Biochemist: This site offers an antibody an awkward mixture: cysteine-rich loops with exposed backbone, small hydrophobic patches on helices, and acidic side chains nearby. How does one surface satisfy them all? The target is annotated as NAD(P)H-quinone oxidoreductase subunit I, chloroplastic, from Methanosarcinales, and may be just one domain of it.

The target sequence is: MANQMSFKKVKVSEECVGCGVCETVCPVNNLLEDGAEFDPDRAKLAIKVTNGEAAVDEEVCLTCGTCTFNCPSGAVYAEYEPRAS

The starting antibody Fv is: VH: EVQLQESGPSLVKPSQTLSLTCSVTGDSISNRQWSWIRKFPGNKLEYMGYINPGGITAYHPSLKSRISITRDTSKNQHYLQLSSVTTEDTATYYCANLYFSYWGEGTLVTVSA VL: DIVLTQSPATLSVTPGDSVSLSCRASQSVFFVLHWYQQKSHESPRLLIKYASTRASGIPSRFSGSGSGTDFTLSINSVETEDFGMYFCQQNYPTPYTFGGGTKLEIK

I number each chain sequentially, with H: for heavy, L: for light and no prefix for the target.

Structural biologist: All the structures and binding effects we discuss are computed predictions, not laboratory measurements.

Biochemist: The first trial is H:I29->V/H:N52->H/H:Y99->N/L:T94->V. How does it compare with the start?

Structural biologist: Predicted affinity rises, making this the running best. In CDR-H2, H:N52 only hydrogen-bonds to the C19 backbone. Histidine extends that bonding to the G20 and V21 backbone and to T24, and rests against G20, V21 and T24. Meanwhile H:N99 loses the tyrosine's bonds to V25 and N30, H:V29 stays out of contact, and L:V94 grazes F69 and N70. Histidine looks the likeliest contributor, but the edits come together.

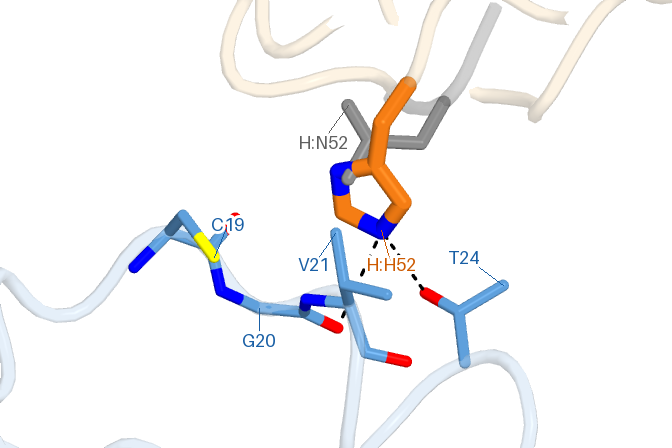
H:N52->H beside C19, G20, V21 and T24, with the old side chain gray, the new one orange and target residues blue. Dashes in these pictures mark polar contacts in a single prediction; the text goes by what most predictions agree on, which may be fewer bonds.

Biochemist: What does H:F100->K in CDR-H3 do on that background?

Structural biologist: The modelled interface improves, and the edit is kept. Phenylalanine has no lasting contact, whereas lysine forms a salt bridge with D34, plausibly supplying a charge this acidic spot favors. Neighboring H:N99 also gains hydrogen bonds to N30 and the T24 backbone.

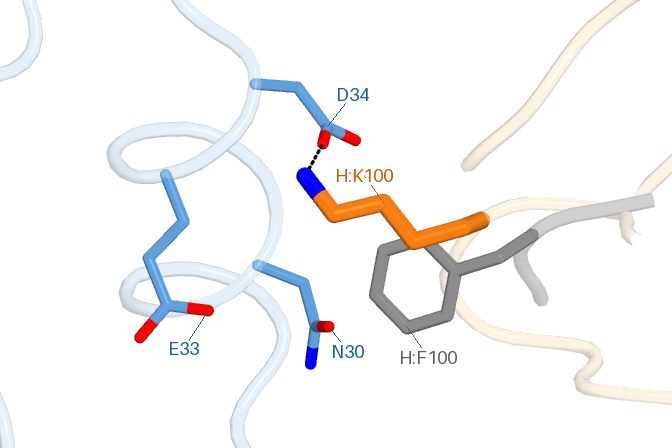
H:F100->K with N30, E33 and D34.

Biochemist: And L:Y92->D, in CDR-L3?

Structural biologist: It is predicted to impair binding, so tyrosine stays. The ring lies across C64, T66 and F69, and the residue hydrogen-bonds to the C64 backbone. Aspartate bonds to T66 and keeps both the F69 contact and the main-chain bond to N70, but loses C64. Partly burying a negative charge may be costly here.

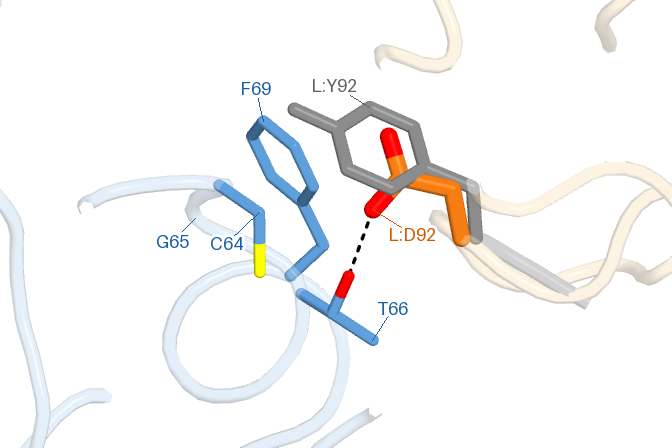
L:Y92->D with C64, G65, T66 and F69.

Biochemist: How about H:G54->P/L:T53->S?

Structural biologist: Predicted affinity is essentially unchanged, and neither edit is adopted. Proline in CDR-H2 only brushes C19, as glycine does. In CDR-L2, the smaller serine loosens threonine's contact with L31. H:H52 and H:I56 also give up interactions with V21, apparently at little cost.

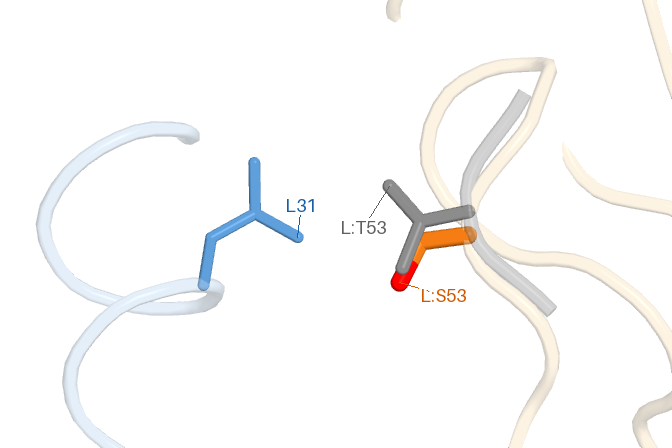
L:T53->S beside L31.

Biochemist: What happens with L:F30->L/L:V94->W?

Structural biologist: The modelled interface deteriorates sharply, and the pair is dropped. In the running best, L:F30 of CDR-L1 sits against C64, and L:V94 lies at the fringe near F69 and N70. The variant cannot be placed reliably, so losing the phenyl ring and crowding by tryptophan are only candidate explanations.

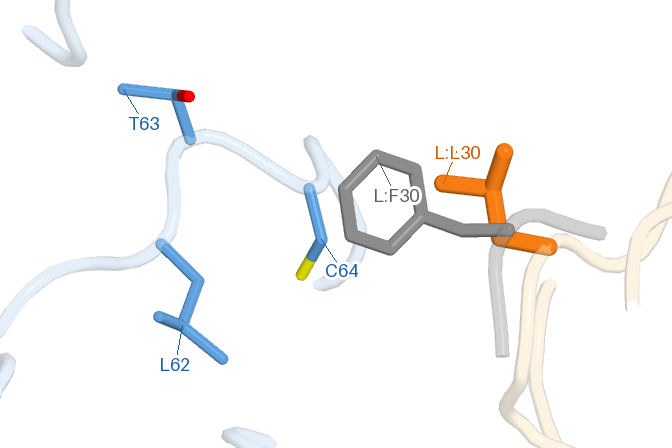
L:F30->L with L62, T63 and C64.

Biochemist: Suppose we take L:Y50->L/L:Y92->R.

Structural biologist: That variant is predicted to bind far more weakly and is set aside. It removes the CDR-L2 tyrosine covering P27, N30 and L31, along with the one spanning C64, T66 and F69. No trustworthy arrangement emerges, and I cannot divide the blame.

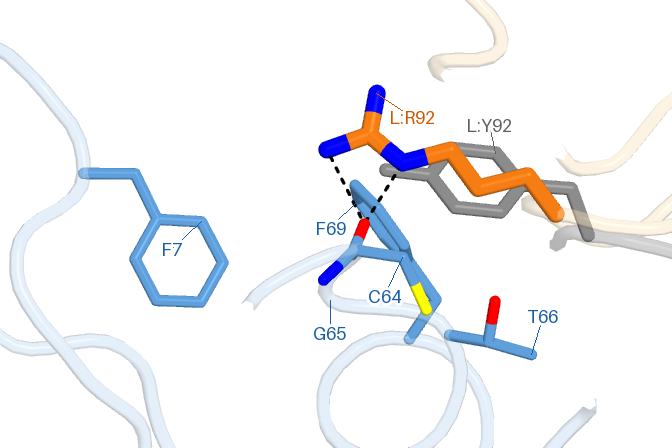
L:Y92->R with F7, C64, G65, T66 and F69.

Biochemist: What about H:H52->R alone?

Structural biologist: Predicted affinity falls steeply, so histidine remains. Arginine still hydrogen-bonds to T24 and the loop backbone, but no longer nestles against T24, and H:I56 loses V21 and P72. I infer that the long, charged side chain fits poorly and disturbs its neighbor, despite making hydrogen bonds.

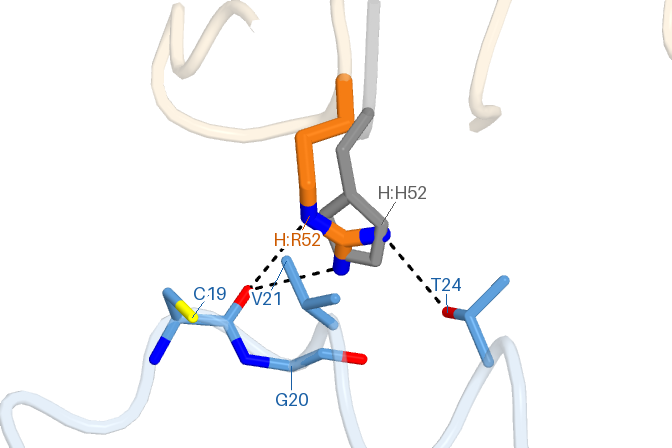
H:H52->R with C19, G20, V21 and T24.

Biochemist: And a small residue there, H:H52->S?

Structural biologist: This is predicted to impair binding, though less severely, and is not kept. Serine bonds only to the C19 backbone, giving up histidine's contacts with G20, V21 and T24. New interactions elsewhere, including a salt bridge from H:K100 to E33, do not compensate. Serine seems too short to fill the space.

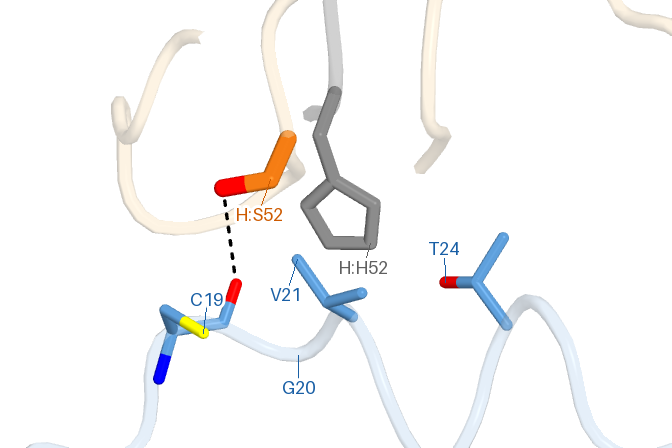
H:H52->S with C19, G20, V21 and T24.

Biochemist: How does serine fare in the light chain, as L:Y92->S?

Structural biologist: The modelled interface holds level, and the running best stands. Serine gives up the ring's contacts, bonds to T66 and keeps the main-chain bond to N70, while L:V32 settles against P27 and L:Y96 against N70. The ring thus looks dispensable, suggesting that aspartate's penalty comes from its charge.

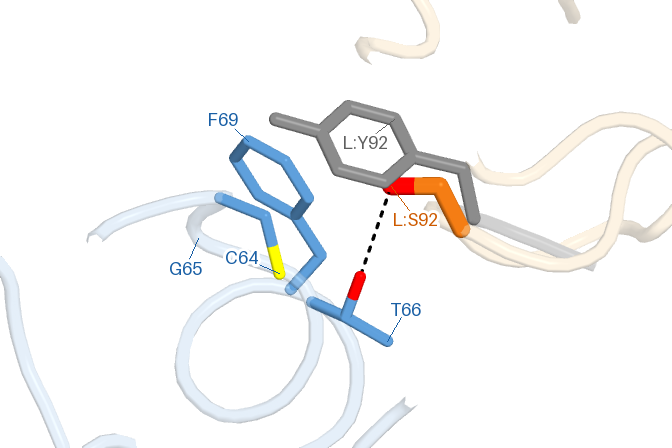
L:Y92->S with C64, G65, T66 and F69.

Biochemist: What comes of L:F30->Y/L:Y96->M?

Structural biologist: The pair is predicted to impair binding severely and is discarded. It adds a hydroxyl to the ring touching C64 and removes the CDR-L3 hydroxyl that bonds to N70, which methionine cannot replace. Either could matter, but the variant's position is too uncertain to tell.

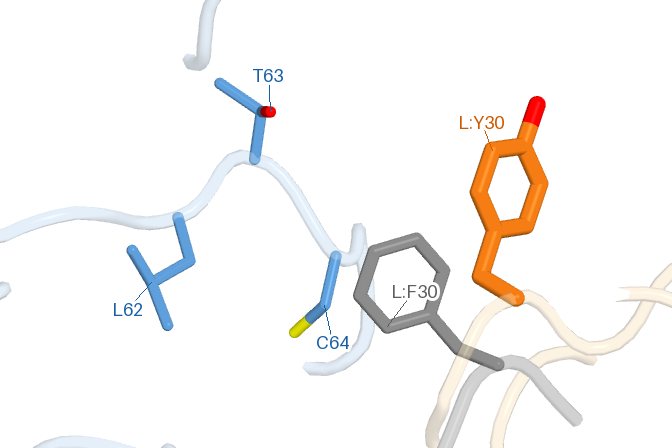
L:F30->Y with L62, T63 and C64.

Biochemist: And H:P53->K/L:T53->N?

Structural biologist: This design is predicted to bind more tightly and becomes the running best. H:K53 skims E23 and T24, where proline has no regular contact, and L:N53 preserves the contact with L31. H:K100 gains a bond to the E33 backbone, while H:H52 and H:I56 lose interactions with V21. Lysine near E23 may help electrostatically, but the contacts do not clearly explain the gain.

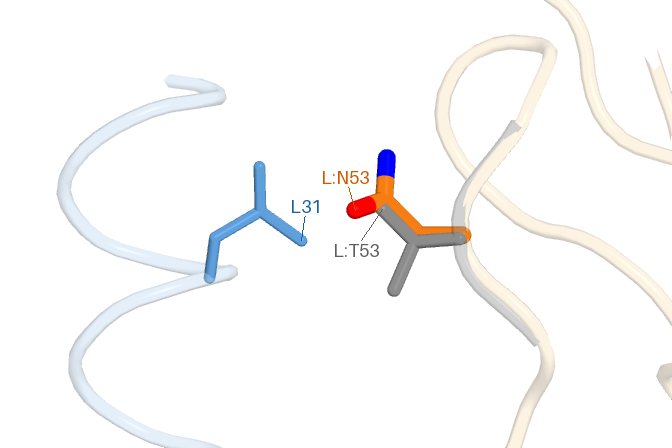
L:T53->N beside L31.

Biochemist: From there, what does H:Q33->L/H:N99->Q do?

Structural biologist: Predicted affinity stays about level, so the pair is not carried forward. Leucine in CDR-H1 leans on T24 just as glutamine does. H:Q99 touches T24 and N30 without asparagine's hydrogen bonds, and H:K100 loses its bond to E33. Close nonpolar contact may offset those losses.

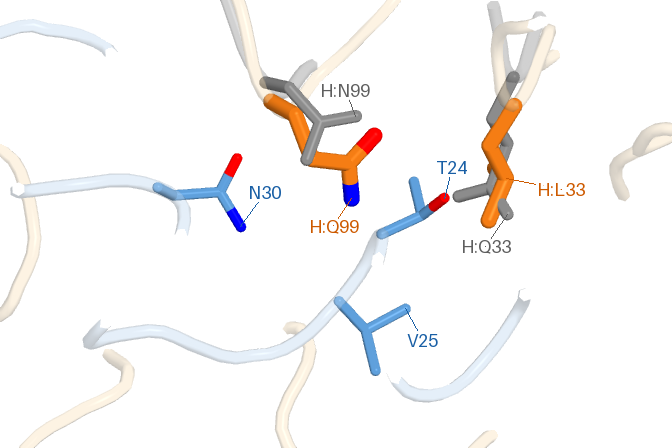
H:N99->Q/H:Q33->L with T24, V25 and N30.

Biochemist: How does H:H52->E/L:Y96->I turn out?

Structural biologist: The modelled interface deteriorates greatly, and both edits are rejected. Glutamate cannot donate hydrogen bonds to backbone carbonyls around C19 and G20 as histidine can, and isoleucine has no hydroxyl for N70. Those are inferences, since no dependable binding geometry is found.

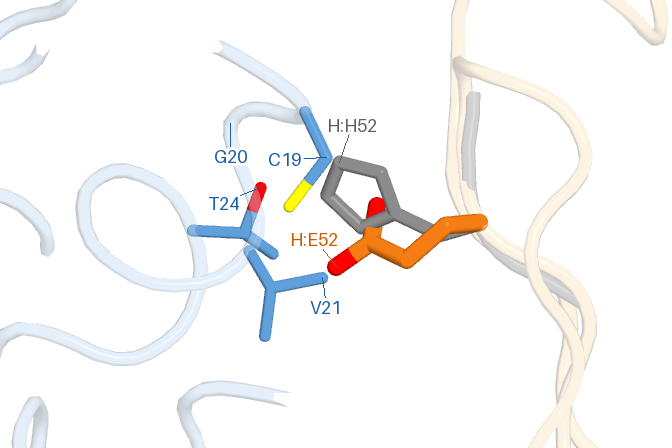
H:H52->E with C19, G20, V21 and T24, the variant overlaid on the earlier design's pose.

Biochemist: What about L:Y92->K/L:P93->I?

Structural biologist: It is predicted to bind about as tightly, leaving the running best in place. Lysine reproduces the bonds to C64 and N70 and lies along T66 and F69, while isoleucine takes over proline's contact with F69. L:K49 loses L31 and L:Y50 its bond to N30, without an evident net cost. A positive charge at L:92 seems tolerable, at least in this pairing.

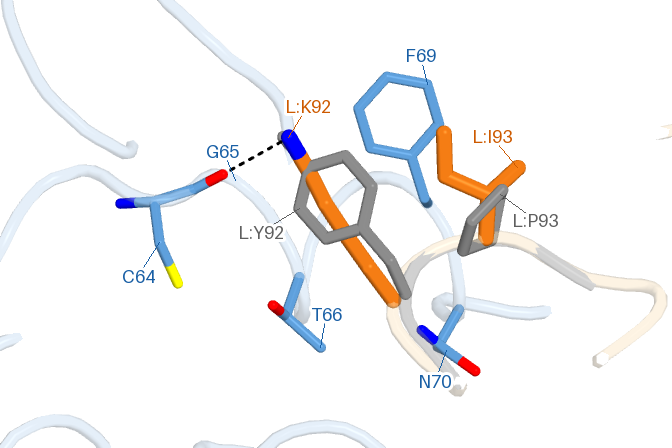
L:Y92->K/L:P93->I with C64, G65, T66, F69 and N70.

Biochemist: And H:H52->V/L:F31->I?

Structural biologist: Predicted affinity falls, and the pair is left behind. Valine touches C19 and V21, but its side chain cannot hydrogen-bond and it misses T24. In CDR-L1, isoleucine keeps phenylalanine's contact with P27 but loses L62. Bonds from H:N99 to N30 and H:K100 to E33 also vanish. Either edit could be responsible.

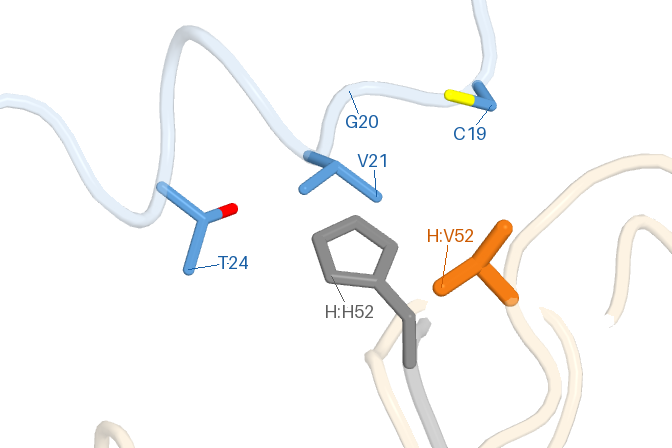
H:H52->V with C19, G20, V21 and T24.

Biochemist: What is the outcome of H:H52->Q/L:F30->L?

Structural biologist: The variant is predicted to bind much more weakly and is not retained. Glutamine keeps histidine's contacts with G20, V21 and T24, including the T24 hydrogen bond, but loses the bonds to the C19 and G20 backbone. Leucine still touches C64. The missing bonds may contribute, though such modest changes hardly explain so large a drop.

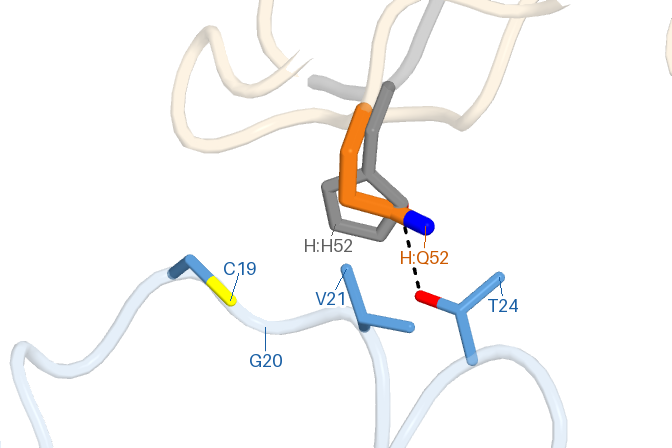
H:H52->Q with C19, G20, V21 and T24.

Biochemist: And H:K100->N/L:F30->Y/L:Y50->I/L:Y96->S?

Structural biologist: Predicted affinity falls drastically, so the running best is unchanged. These edits remove the charge paired with D34, alter the ring at C64, and replace the tyrosines that bond to N30 and N70. The complex cannot be modelled with confidence, and no single edit can be blamed.

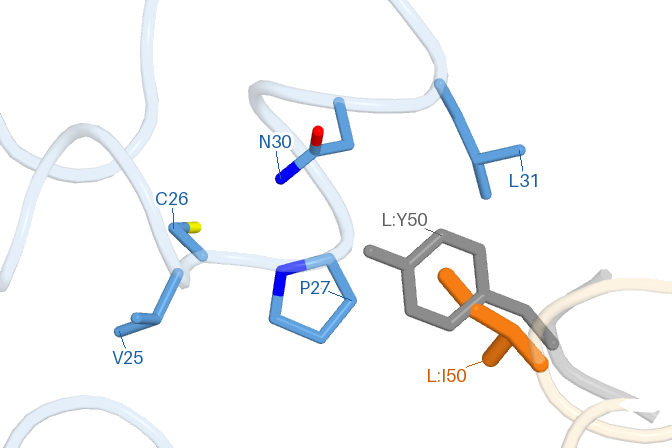
L:Y50->I with V25, C26, P27, N30 and L31, the variant overlaid on the earlier design's pose.

Biochemist: Which design is best overall?

Structural biologist: The one carrying H:I29->V/H:N52->H/H:P53->K/H:Y99->N/H:F100->K/L:T53->N/L:T94->V. It is predicted to bind far more tightly than the start, with a confidently modelled interface.

Its sequence is: VH: EVQLQESGPSLVKPSQTLSLTCSVTGDSVSNRQWSWIRKFPGNKLEYMGYIHKGGITAYHPSLKSRISITRDTSKNQHYLQLSSVTTEDTATYYCANLNKSYWGEGTLVTVSA VL: DIVLTQSPATLSVTPGDSVSLSCRASQSVFFVLHWYQQKSHESPRLLIKYASNRASGIPSRFSGSGSGTDFTLSINSVETEDFGMYFCQQNYPVPYTFGGGTKLEIK

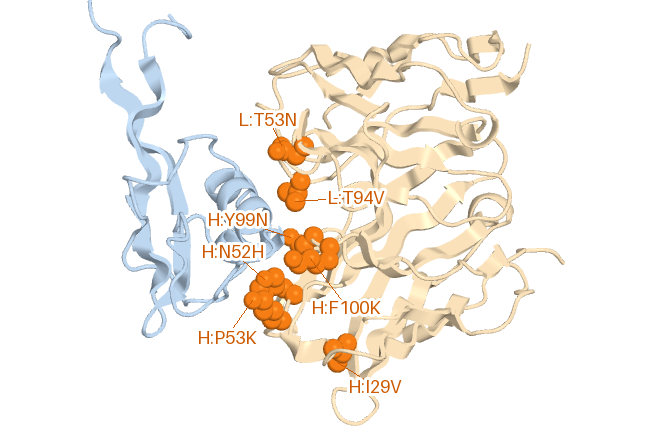
The whole final complex, with the target pale blue, the binder pale orange and side chains that differ from the start as orange spheres.

Biochemist: So what does this target want from a binder?

Structural biologist: The clearest predicted preferences are histidine at H:52, a compact ring that fits against G20, V21 and T24 while bonding to the loop backbone, and lysine at H:100, opposite D34.

The predictions also favor keeping the light chain's aromatics: L:F30 at C64, L:F31 at P27 and L62, L:Y50 at P27, N30 and L31, and L:Y96 at N70. That evidence is less direct, because each is changed only in combination. Framework residue L:K49 supplies another salt bridge to D34, and H:I56 covers C19.

There appears to be more freedom at L:92, which accepts serine, and in paired edits at H:33, H:54, H:99, L:53 and L:93. The predictions argue against arginine or serine at H:52, against aspartate at L:92, and against replacing several interface aromatics at once.